The target is a DUF7673 family protein from Roseateles sp., or possibly one domain of it. Its binding site combines helix and loop residues and is largely hydrophobic, taking in two aromatic rings on one helix and an alanine-rich tail at the end of the chain.

Target sequence: MSKKPSAACVLQPHEPMLVQQAEWACRAKDATALAGPAYERLLSLVETGRDSGQLGGVAAFVAATVGLHHFDIYDLRALDVEHSDDVLVCLDAIRWGKCHIADLVPDGFARAYQAAVDWGYAAAV

The binder is a nanobody, which starts as: EVQLVESGGGVVQPGGSLRLSCVASRITYRLRLMAWYRQTPGNQRDWLATIFPFGYTFYADSVKGRFTVSRDNAKNTVYLQMNSLRPEDTALYYCRDLVRDYWGQGTLVTVSS

In silico complex, binder last:
Amino acid sequence: MSKKPSAACVLQPHEPMLVQQAEWACRAKDATALAGPAYERLLSLVETGRDSGQLGGVAAFVAATVGLHHFDIYDLRALDVEHSDDVLVCLDAIRWGKCHIADLVPDGFARAYQAAVDWGYAAAV
Amino acid sequence: EVQLVESGGGVVQPGGSLRLSCVASRITYRLRLMAWYRQTPGNQRDWLATIFPFGYTFYADSVKGRFTVSRDNAKNTVYLQMNSLRPEDTALYYCRDLVRDYWGQGTLVTVSS
């Protein structure tokens, strides 16, 4: 049995449209809560990592989240499972759009920009 | 080839204000990560401010509180609002595309009494 929803996510049985809206709101809230830690792990990986073969895909992803580069979706197959899981968590939050993903971590925009610079996707200031 | 075009420079008294604009020479080129710089004769270009496609901004300490970078994505234009201008702000002001590393030709700002 999956984790029970919080009291804020209790469904109202008599309004199918309201029930669906409440379910989606709960999903959006849960996805957003997971995305901060996931995005932090991906940023930390590119900031401290030394393996360019795997890190190129993660760097492209973080640059794409701030509009500075593209991300090839088949790069998910080249990532270790733990990193590709974090990308999927971030994508789930991004599609709900409750806030910008870079706002979920300290200095997220600056860190994503620096990753883009380090990988040649943007010029340093 | 894409060129960036700055405008809005001119002569202003100390304490005055100016707004600079930056556009691309080709209508189909969408501005993304953009920055403003300035340069005095014999010196390197100084970074002033950067603006992301989503509107997030960074500023050099020297201009925080006086200069504001902004964008209007519908007009594909980036702006630099300069307030409380000082004689030391006299310079040639450039916009730069940080993704493709394109520069504009510059627009001259002179702050003089």
């Amino acid at each position: 049995m999956s984790k029970k929803p919080s009291a804020a996510c209790v469904l109202q049985p008599h309004e199918p449209m309201l029930v669906q809206q409440a379910e989606w709101a709960c999903r959006a809230k849960d996805a957003t809560a997971l995305a901060g830690p996931a995005y932090e792990r991906l940023l930390s990986l590119v900031e401290t990592g030394r393996d360019s073969g795997q890190l190129g895909g993660v760097a492209a992803f973080v640059a794409a989240t701030v509009g500075l580069h593209h991300f090839d979706i088949y790069d998910l197959r080249a990532l270790d499972v733990e990193h590709s899981d974090d990308v999927l968590v971030c994508l789930d939050a991004i599609r709900w759009g409750k806030c910008h993903i870079a706002d979920l971590v300290p200095d997220g925009f600056a860190r994503a920009y620096q990753a883009a610079v380090d990988w040649g996707y943007a010029a340093a200031v | 080839e894409v060129q960036l075009v700055e405008s809005g420079g001119g002569v202003v008294q100390p304490g005055g204000s100016l707004r600079l604009s930056c556009v691309a020479s080709r209508i189909t080129y969408r501005l993304r990560l953009m920055a403003w710089y300035r340069q005095t004769p014999g010196n390197q270009r100084d970074w002033l401010a950067t603006i992301f496609p989503f509107g997030y901004t960074f500023y050099a300490d020297s201009v925080k509180g006086r200069f504001t970078v902004s964008r209007d994505n519908a007009k594909n234009t980036v702006y630099l609002q300069m307030n409380s201008l000082r004689p030391e702000d006299t310079a040639l002001y450039y916009c730069r595309d940080l993704v493709r590393d394109y520069w504009g030709q510059g627009t001259l700002v002179t702050v003089s009494s």

Numbering runs sequentially along each chain, not by an antibody scheme. At the outset, the binder's L33 in CDR1 and a largely aromatic CDR2 cover target residues V66, L68, H100, F109, A110 and Y113. The binder's CDR3 and framework residue W47 meet the target's tail, A123 to V125. All structures and effects on binding here are computed, not measured.

## Mutant 1: P53I+V99Y

With P53I+V99Y, predicted binding goes down sharply. In the starting design, the binder's P53 in CDR2 rests on target L68, while V99 in CDR3 only grazes target L68, Y121 and A122. The mutant cannot be placed reliably. Losing proline's rigidity or crowding in a tyrosine could be responsible, and the starting design stays.

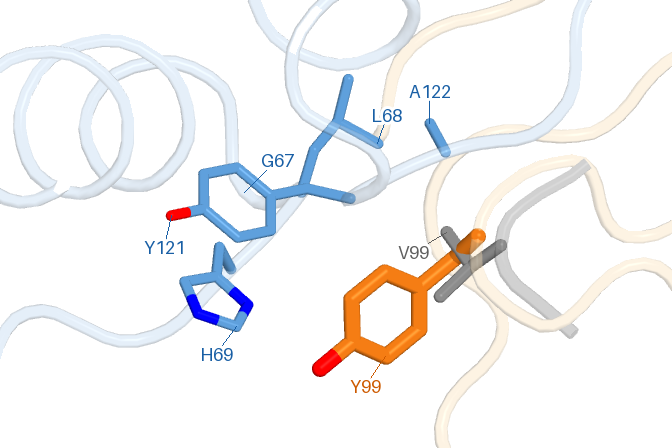
V99Y near target L68, Y121 and A122, with the old side chain in gray, the new one in orange and target residues in blue. Throughout, dashed lines are the polar contacts of just the one model drawn; only those that persist from model to model count as bonds in the text.

## Mutant 2: Y56H

Modelling Y56H suggests better binding to the target. This CDR2 position lies against target F109 as either tyrosine or histidine. The smaller ring still offers phenylalanine a flat partner, but the contacts don't explain why it does better. Y56H is carried forward.

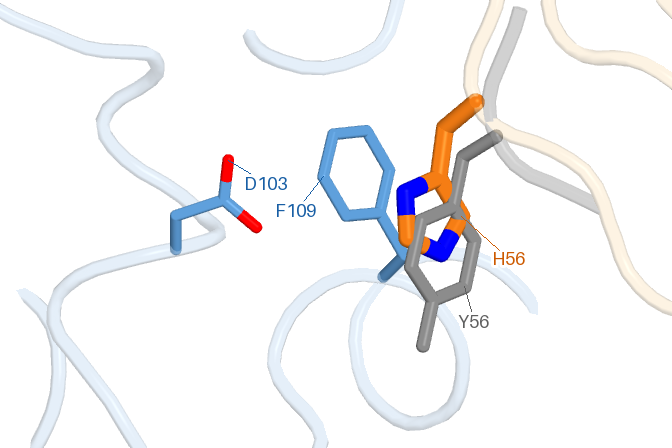
Y56H beside target D103 and F109.

## Mutant 3: T50F+D101N

T50F+D101N is predicted to enhance affinity. In CDR2, threonine hardly reaches target V125, whereas phenylalanine packs against both V125 and Y113. The binder's F52 also picks up target L68. In CDR3, the change from aspartate to asparagine removes a charge and loosens contact with target A123.

A ring filling hydrophobic space between helix and tail is a plausible reason for the gain, though neither mutation is tested alone. Both are kept.

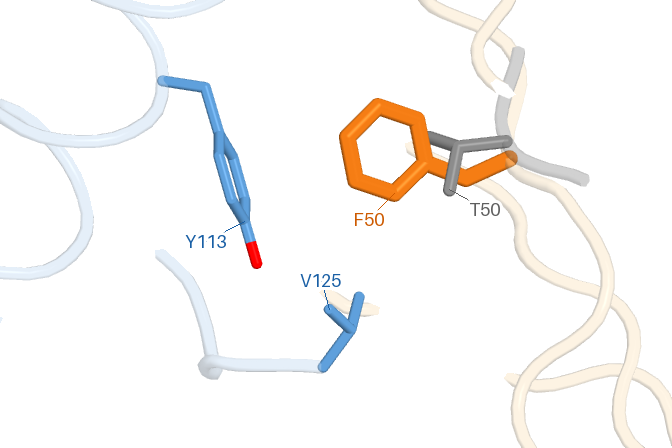
T50F with target Y113 and V125.

## Mutant 4: F58I+R96I

Against the best design so far, F58I+R96I is expected to lose heavily on binding. In CDR2, F58 covers target F109 and A110, but isoleucine reaches only A110. In CDR3, R96 hydrogen bonds to the backbone of target A124, which isoleucine's side chain cannot do.

The binder's F52 also loses target L68, while its Y37 and N101 gain contact with target V125 and A123, respectively. These gains apparently fail to cover the losses, and the pair is dropped.

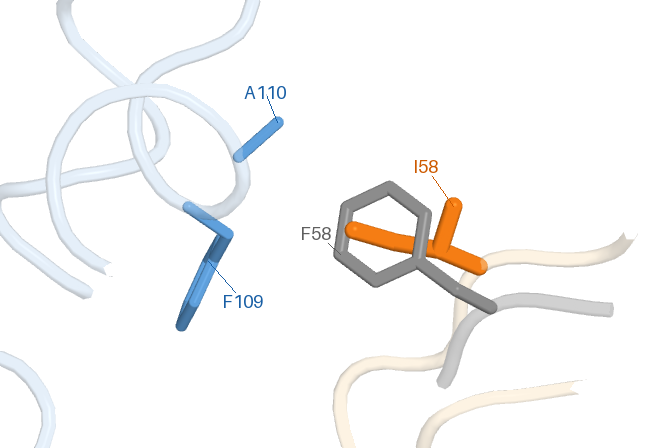
F58I with target F109 and A110.

## Mutant 5: F54Y

F54Y brings essentially no change in computed affinity. Either ring at this CDR2 position sits against target V66 and H100, and tyrosine adds contact with G67. The shared ring seems to do the useful work, so F54 stays.

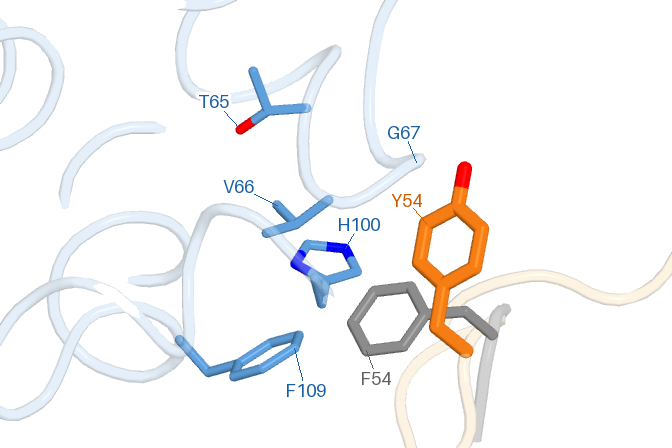
F54Y among target residues including V66, G67 and H100.

## Mutant 6: L98Y

Predicted binding falls steeply with L98Y. The binder's L98, in CDR3, packs against target A123 and V125 and forms a backbone-to-backbone hydrogen bond with A123. With tyrosine, no dependable bound arrangement emerges. The long, rigid ring may not fit where the two backbones run so close, and leucine is retained.

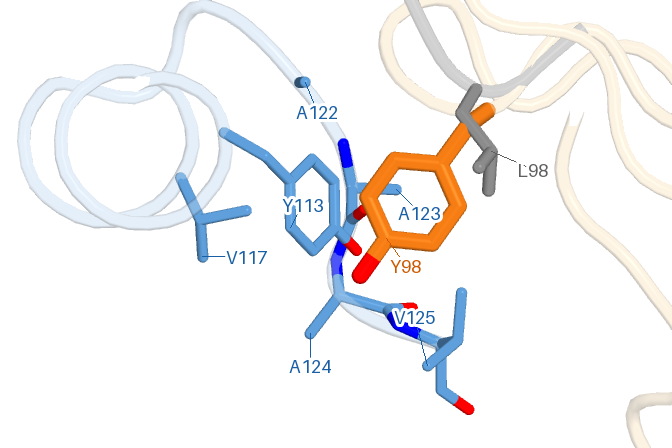
L98Y laid onto the earlier design's pose, near target Y113 and A122 to V125.

## Mutant 7: R32N

The prediction for R32N points to better binding. Arginine at this CDR1 position has no lasting contact with the target, while asparagine hydrogen bonds to the backbone of target G67. Glycine has no side chain to shield its backbone, and a short amide seems well sized to reach it. The binder's L98 loses contact with target V125, but the mutant still becomes the best design so far.

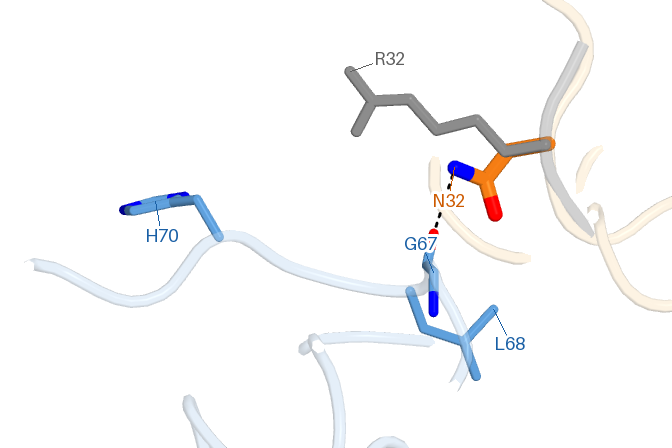
R32N beside target G67, L68 and H70.

## Mutant 8: L98I

L98I is predicted to lower affinity greatly. Isoleucine preserves both the packing and the backbone hydrogen bond with target A123, and even adds target A122, although the binder's P53 loses target L68.

These contacts hardly explain so large a drop. Isoleucine branches closer to the backbone than leucine does, which might alter how CDR3 sits. The mutation is discarded.

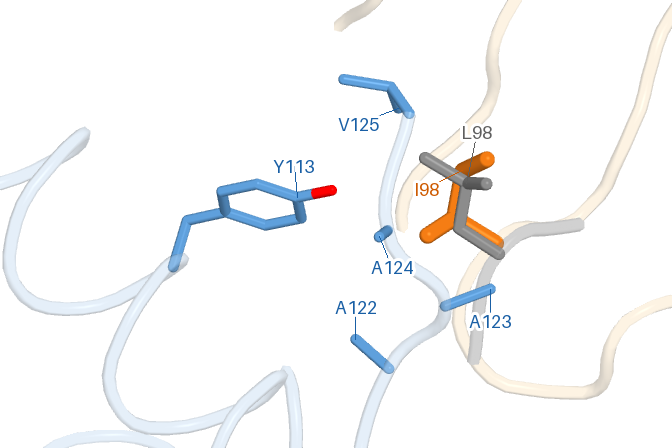
L98I with target Y113 and A122 to V125.

## Mutant 9: P53Y+R96Y

P53Y+R96Y likely loses to the best design so far on modelled binding. The binder's P53 nestles against target G67 and L68, whereas tyrosine finds no steady partner. At binder position 96, tyrosine trades the hydrogen bond to target A124 for packing on A123.

Elsewhere, the binder's F54 gains target F109, and its H56 touches and hydrogen bonds to target D103. New contacts need not mean a better interface, and neither mutation is kept.

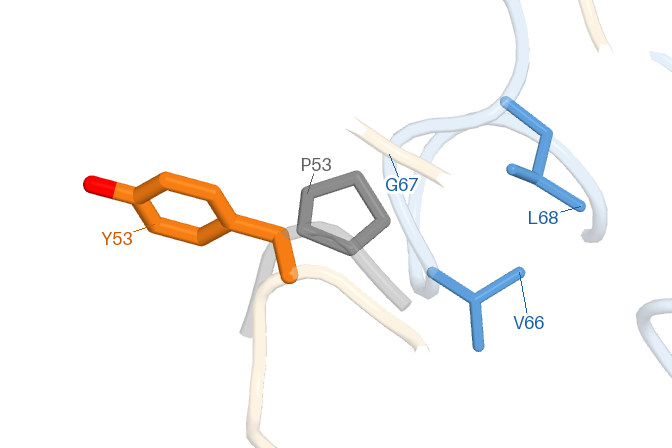
P53Y near target V66, G67 and L68.

## Mutant 10: F50W+R96V

F50W+R96V gives a large loss in computed affinity. Tryptophan keeps target Y113 but exchanges V125 for A110. Valine gives up the hydrogen bond to target A124 and only brushes V125.

The binder's W47, F58 and L98 lose packing on target V125, A110 and A123, respectively, while its Y37, F54 and H56 gain target V125, G67 and H100. A disturbed hold on the tail may be the problem, and either mutation could cause it. Both are dropped.

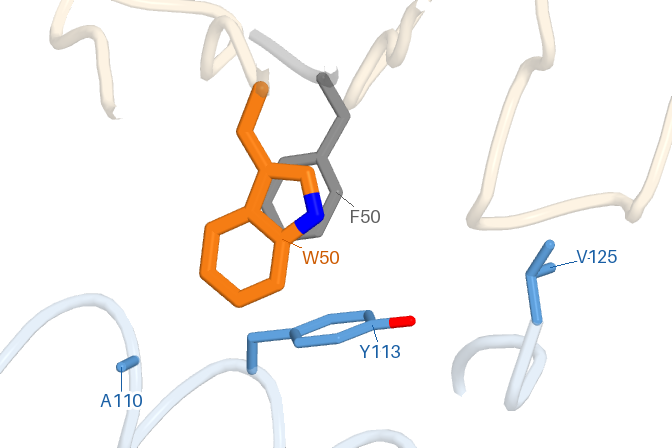
F50W with target A110, Y113 and V125.

## Mutant 11: F54Y

Predicted binding stays about level when F54Y is tried again, now with N32 in the binder. As before, tyrosine keeps target V66 and H100 and adds G67. The hydroxyl appears to be tolerated without helping, so phenylalanine remains.

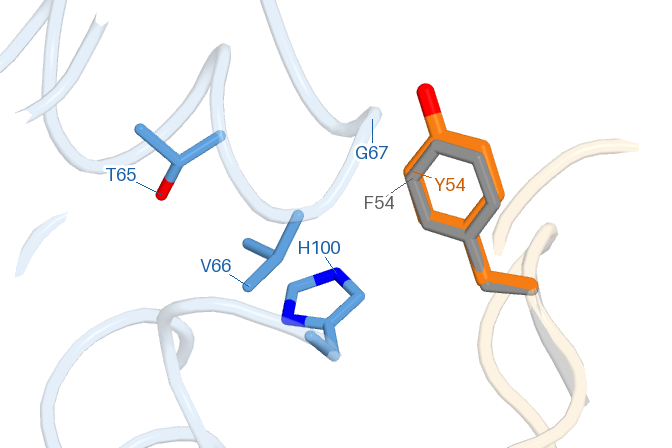
F54Y beside target T65, V66, G67 and H100.

## Mutant 12: L98F+N101E

Modelling L98F+N101E suggests far poorer binding. Before these CDR3 mutations, L98 holds target A123 through packing and a backbone hydrogen bond, while N101 just skims the same residue. Afterwards, the binder has no convincing placement. The aromatic ring recalls L98Y, but the added negative charge could also contribute. The pair is set aside.

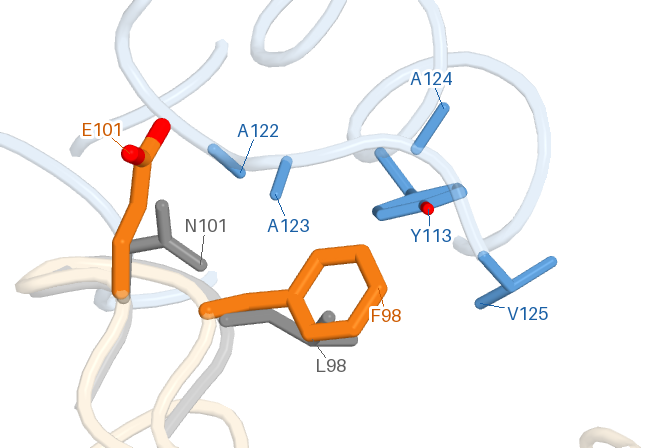
L98F+N101E laid onto the earlier design's pose, with target Y113 and A122 to V125.

## Mutant 13: N32G+F50Q

N32G+F50Q is predicted to reduce affinity. Glycine removes the CDR1 hydrogen bond to target G67, and glutamine makes only glancing contact with target Y113 and V125. A flexible, polar side chain is probably a poor substitute for a ring on that hydrophobic surface, though the two effects can't be separated. The binder keeps N32 and F50.

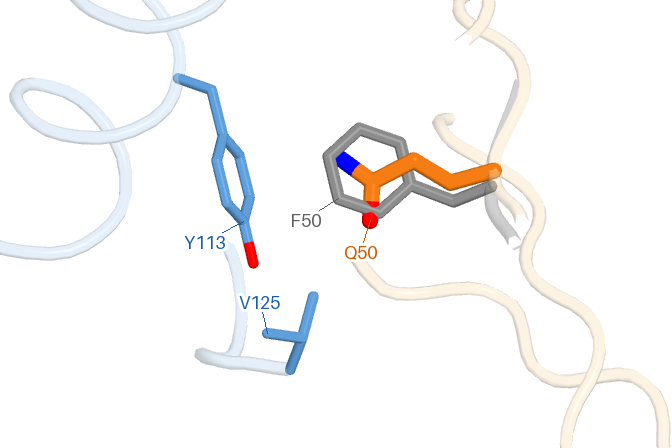
F50Q with target Y113 and V125.

## Mutant 14: L98F

On its own, L98F is expected to trail the best design so far by a wide margin on binding. Leucine's contacts with target A123 again give way to a complex too uncertain to interpret. Phenylalanine is therefore enough to produce the drop without N101E, perhaps because its ring fits badly against the tail. L98 stays.

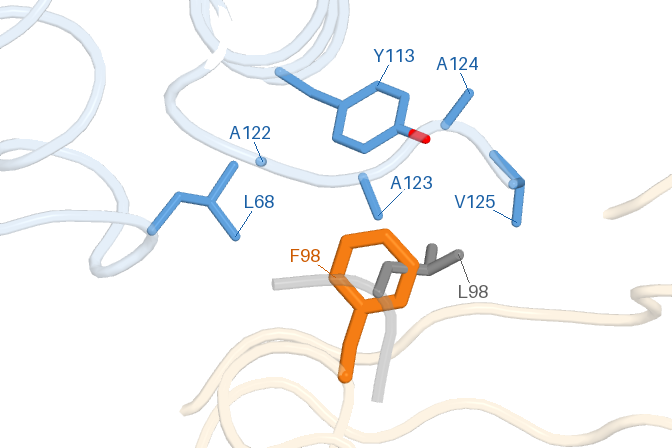
L98F near target L68, Y113 and A122 to V125.

## Mutant 15: L33D

For L33D, the computed result is a large loss in affinity. The binder's L33 in CDR1 lies against target L68 and Y113, and the aspartate mutant yields no trustworthy pose. Burying a charge against hydrophobic side chains is costly, which probably compounds the loss of leucine's packing. The mutation is not kept.

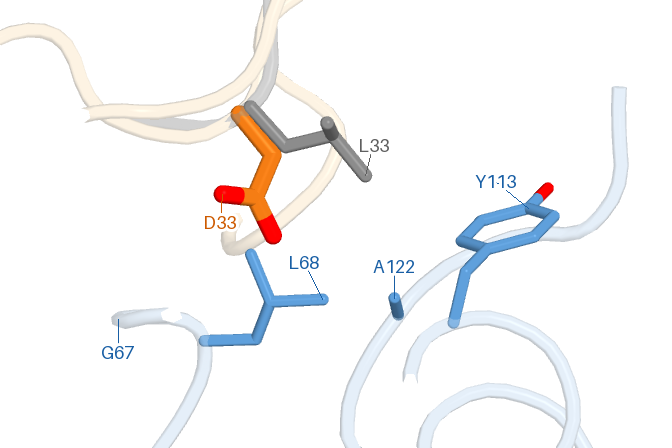
L33D laid onto the earlier design's pose, near target G67, L68, Y113 and A122.

## Mutant 16: L98G

Predicted binding drops a long way with L98G. The backbone hydrogen bond to target A123 survives, but the packing disappears with the side chain, and glycine may also loosen CDR3. Since larger, smaller and differently branched replacements all fare badly, leucine's particular shape seems to matter. It stays in place.

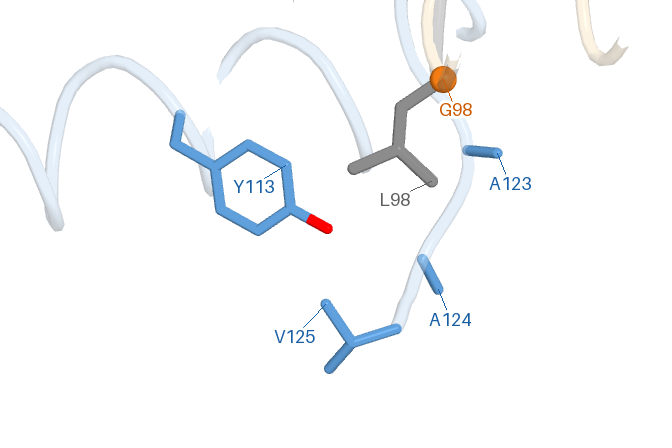
L98G with target Y113, A123, A124 and V125.

## The final design

The best design overall is mutant 7, which carries R32N+T50F+Y56H+D101N. It is predicted to bind far better than the starting nanobody, and its interface is modelled with confidence.

Final sequence: EVQLVESGGGVVQPGGSLRLSCVASRITYRLNLMAWYRQTPGNQRDWLAFIFPFGHTFYADSVKGRFTVSRDNAKNTVYLQMNSLRPEDTALYYCRDLVRNYWGQGTLVTVSS

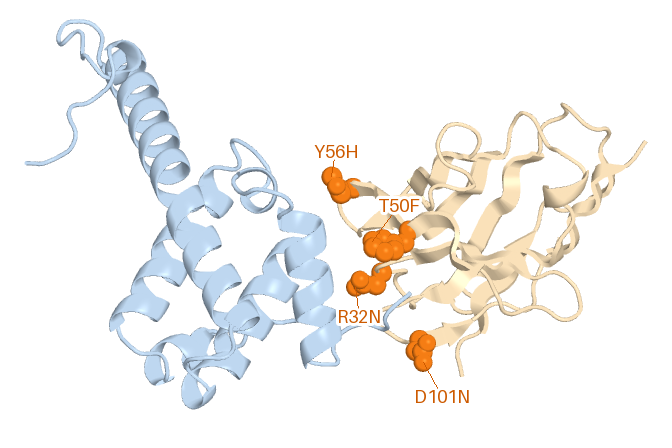
The whole final complex, with the target in pale blue, the binder in pale orange and side chains that differ from the start as orange spheres.

## What this target wants

The predictions favor a broad hydrophobic face. The binder's L33 and F52 share target L68 and Y113, with F52 also reaching V66 and F109. Binder F50 spans target Y113 and V125, and binder F58 covers target F109 and A110. Around them, the binder's P53 and V99 rest on target L68, and its W47 on target V125. The case for binder F50, P53, F58 and V99 comes from paired mutations, while W47 and F52 are supported by contacts alone.

Among the binder's other rings, histidine is preferred over tyrosine at position 56, and phenylalanine and tyrosine serve about equally at 54.

The favored hydrogen bonds all go to the target's backbone: binder N32 to target G67, R96 to A124, and L98 to A123. That suggests a short amide at 32, leucine at 98 and probably arginine at 96, although R96 is only ever replaced alongside another mutation.

The predictions argue most directly against aspartate at binder position 33, and against an aromatic ring, isoleucine or glycine at 98. They also discourage giving up established packing or backbone hydrogen bonds in exchange for new contacts elsewhere.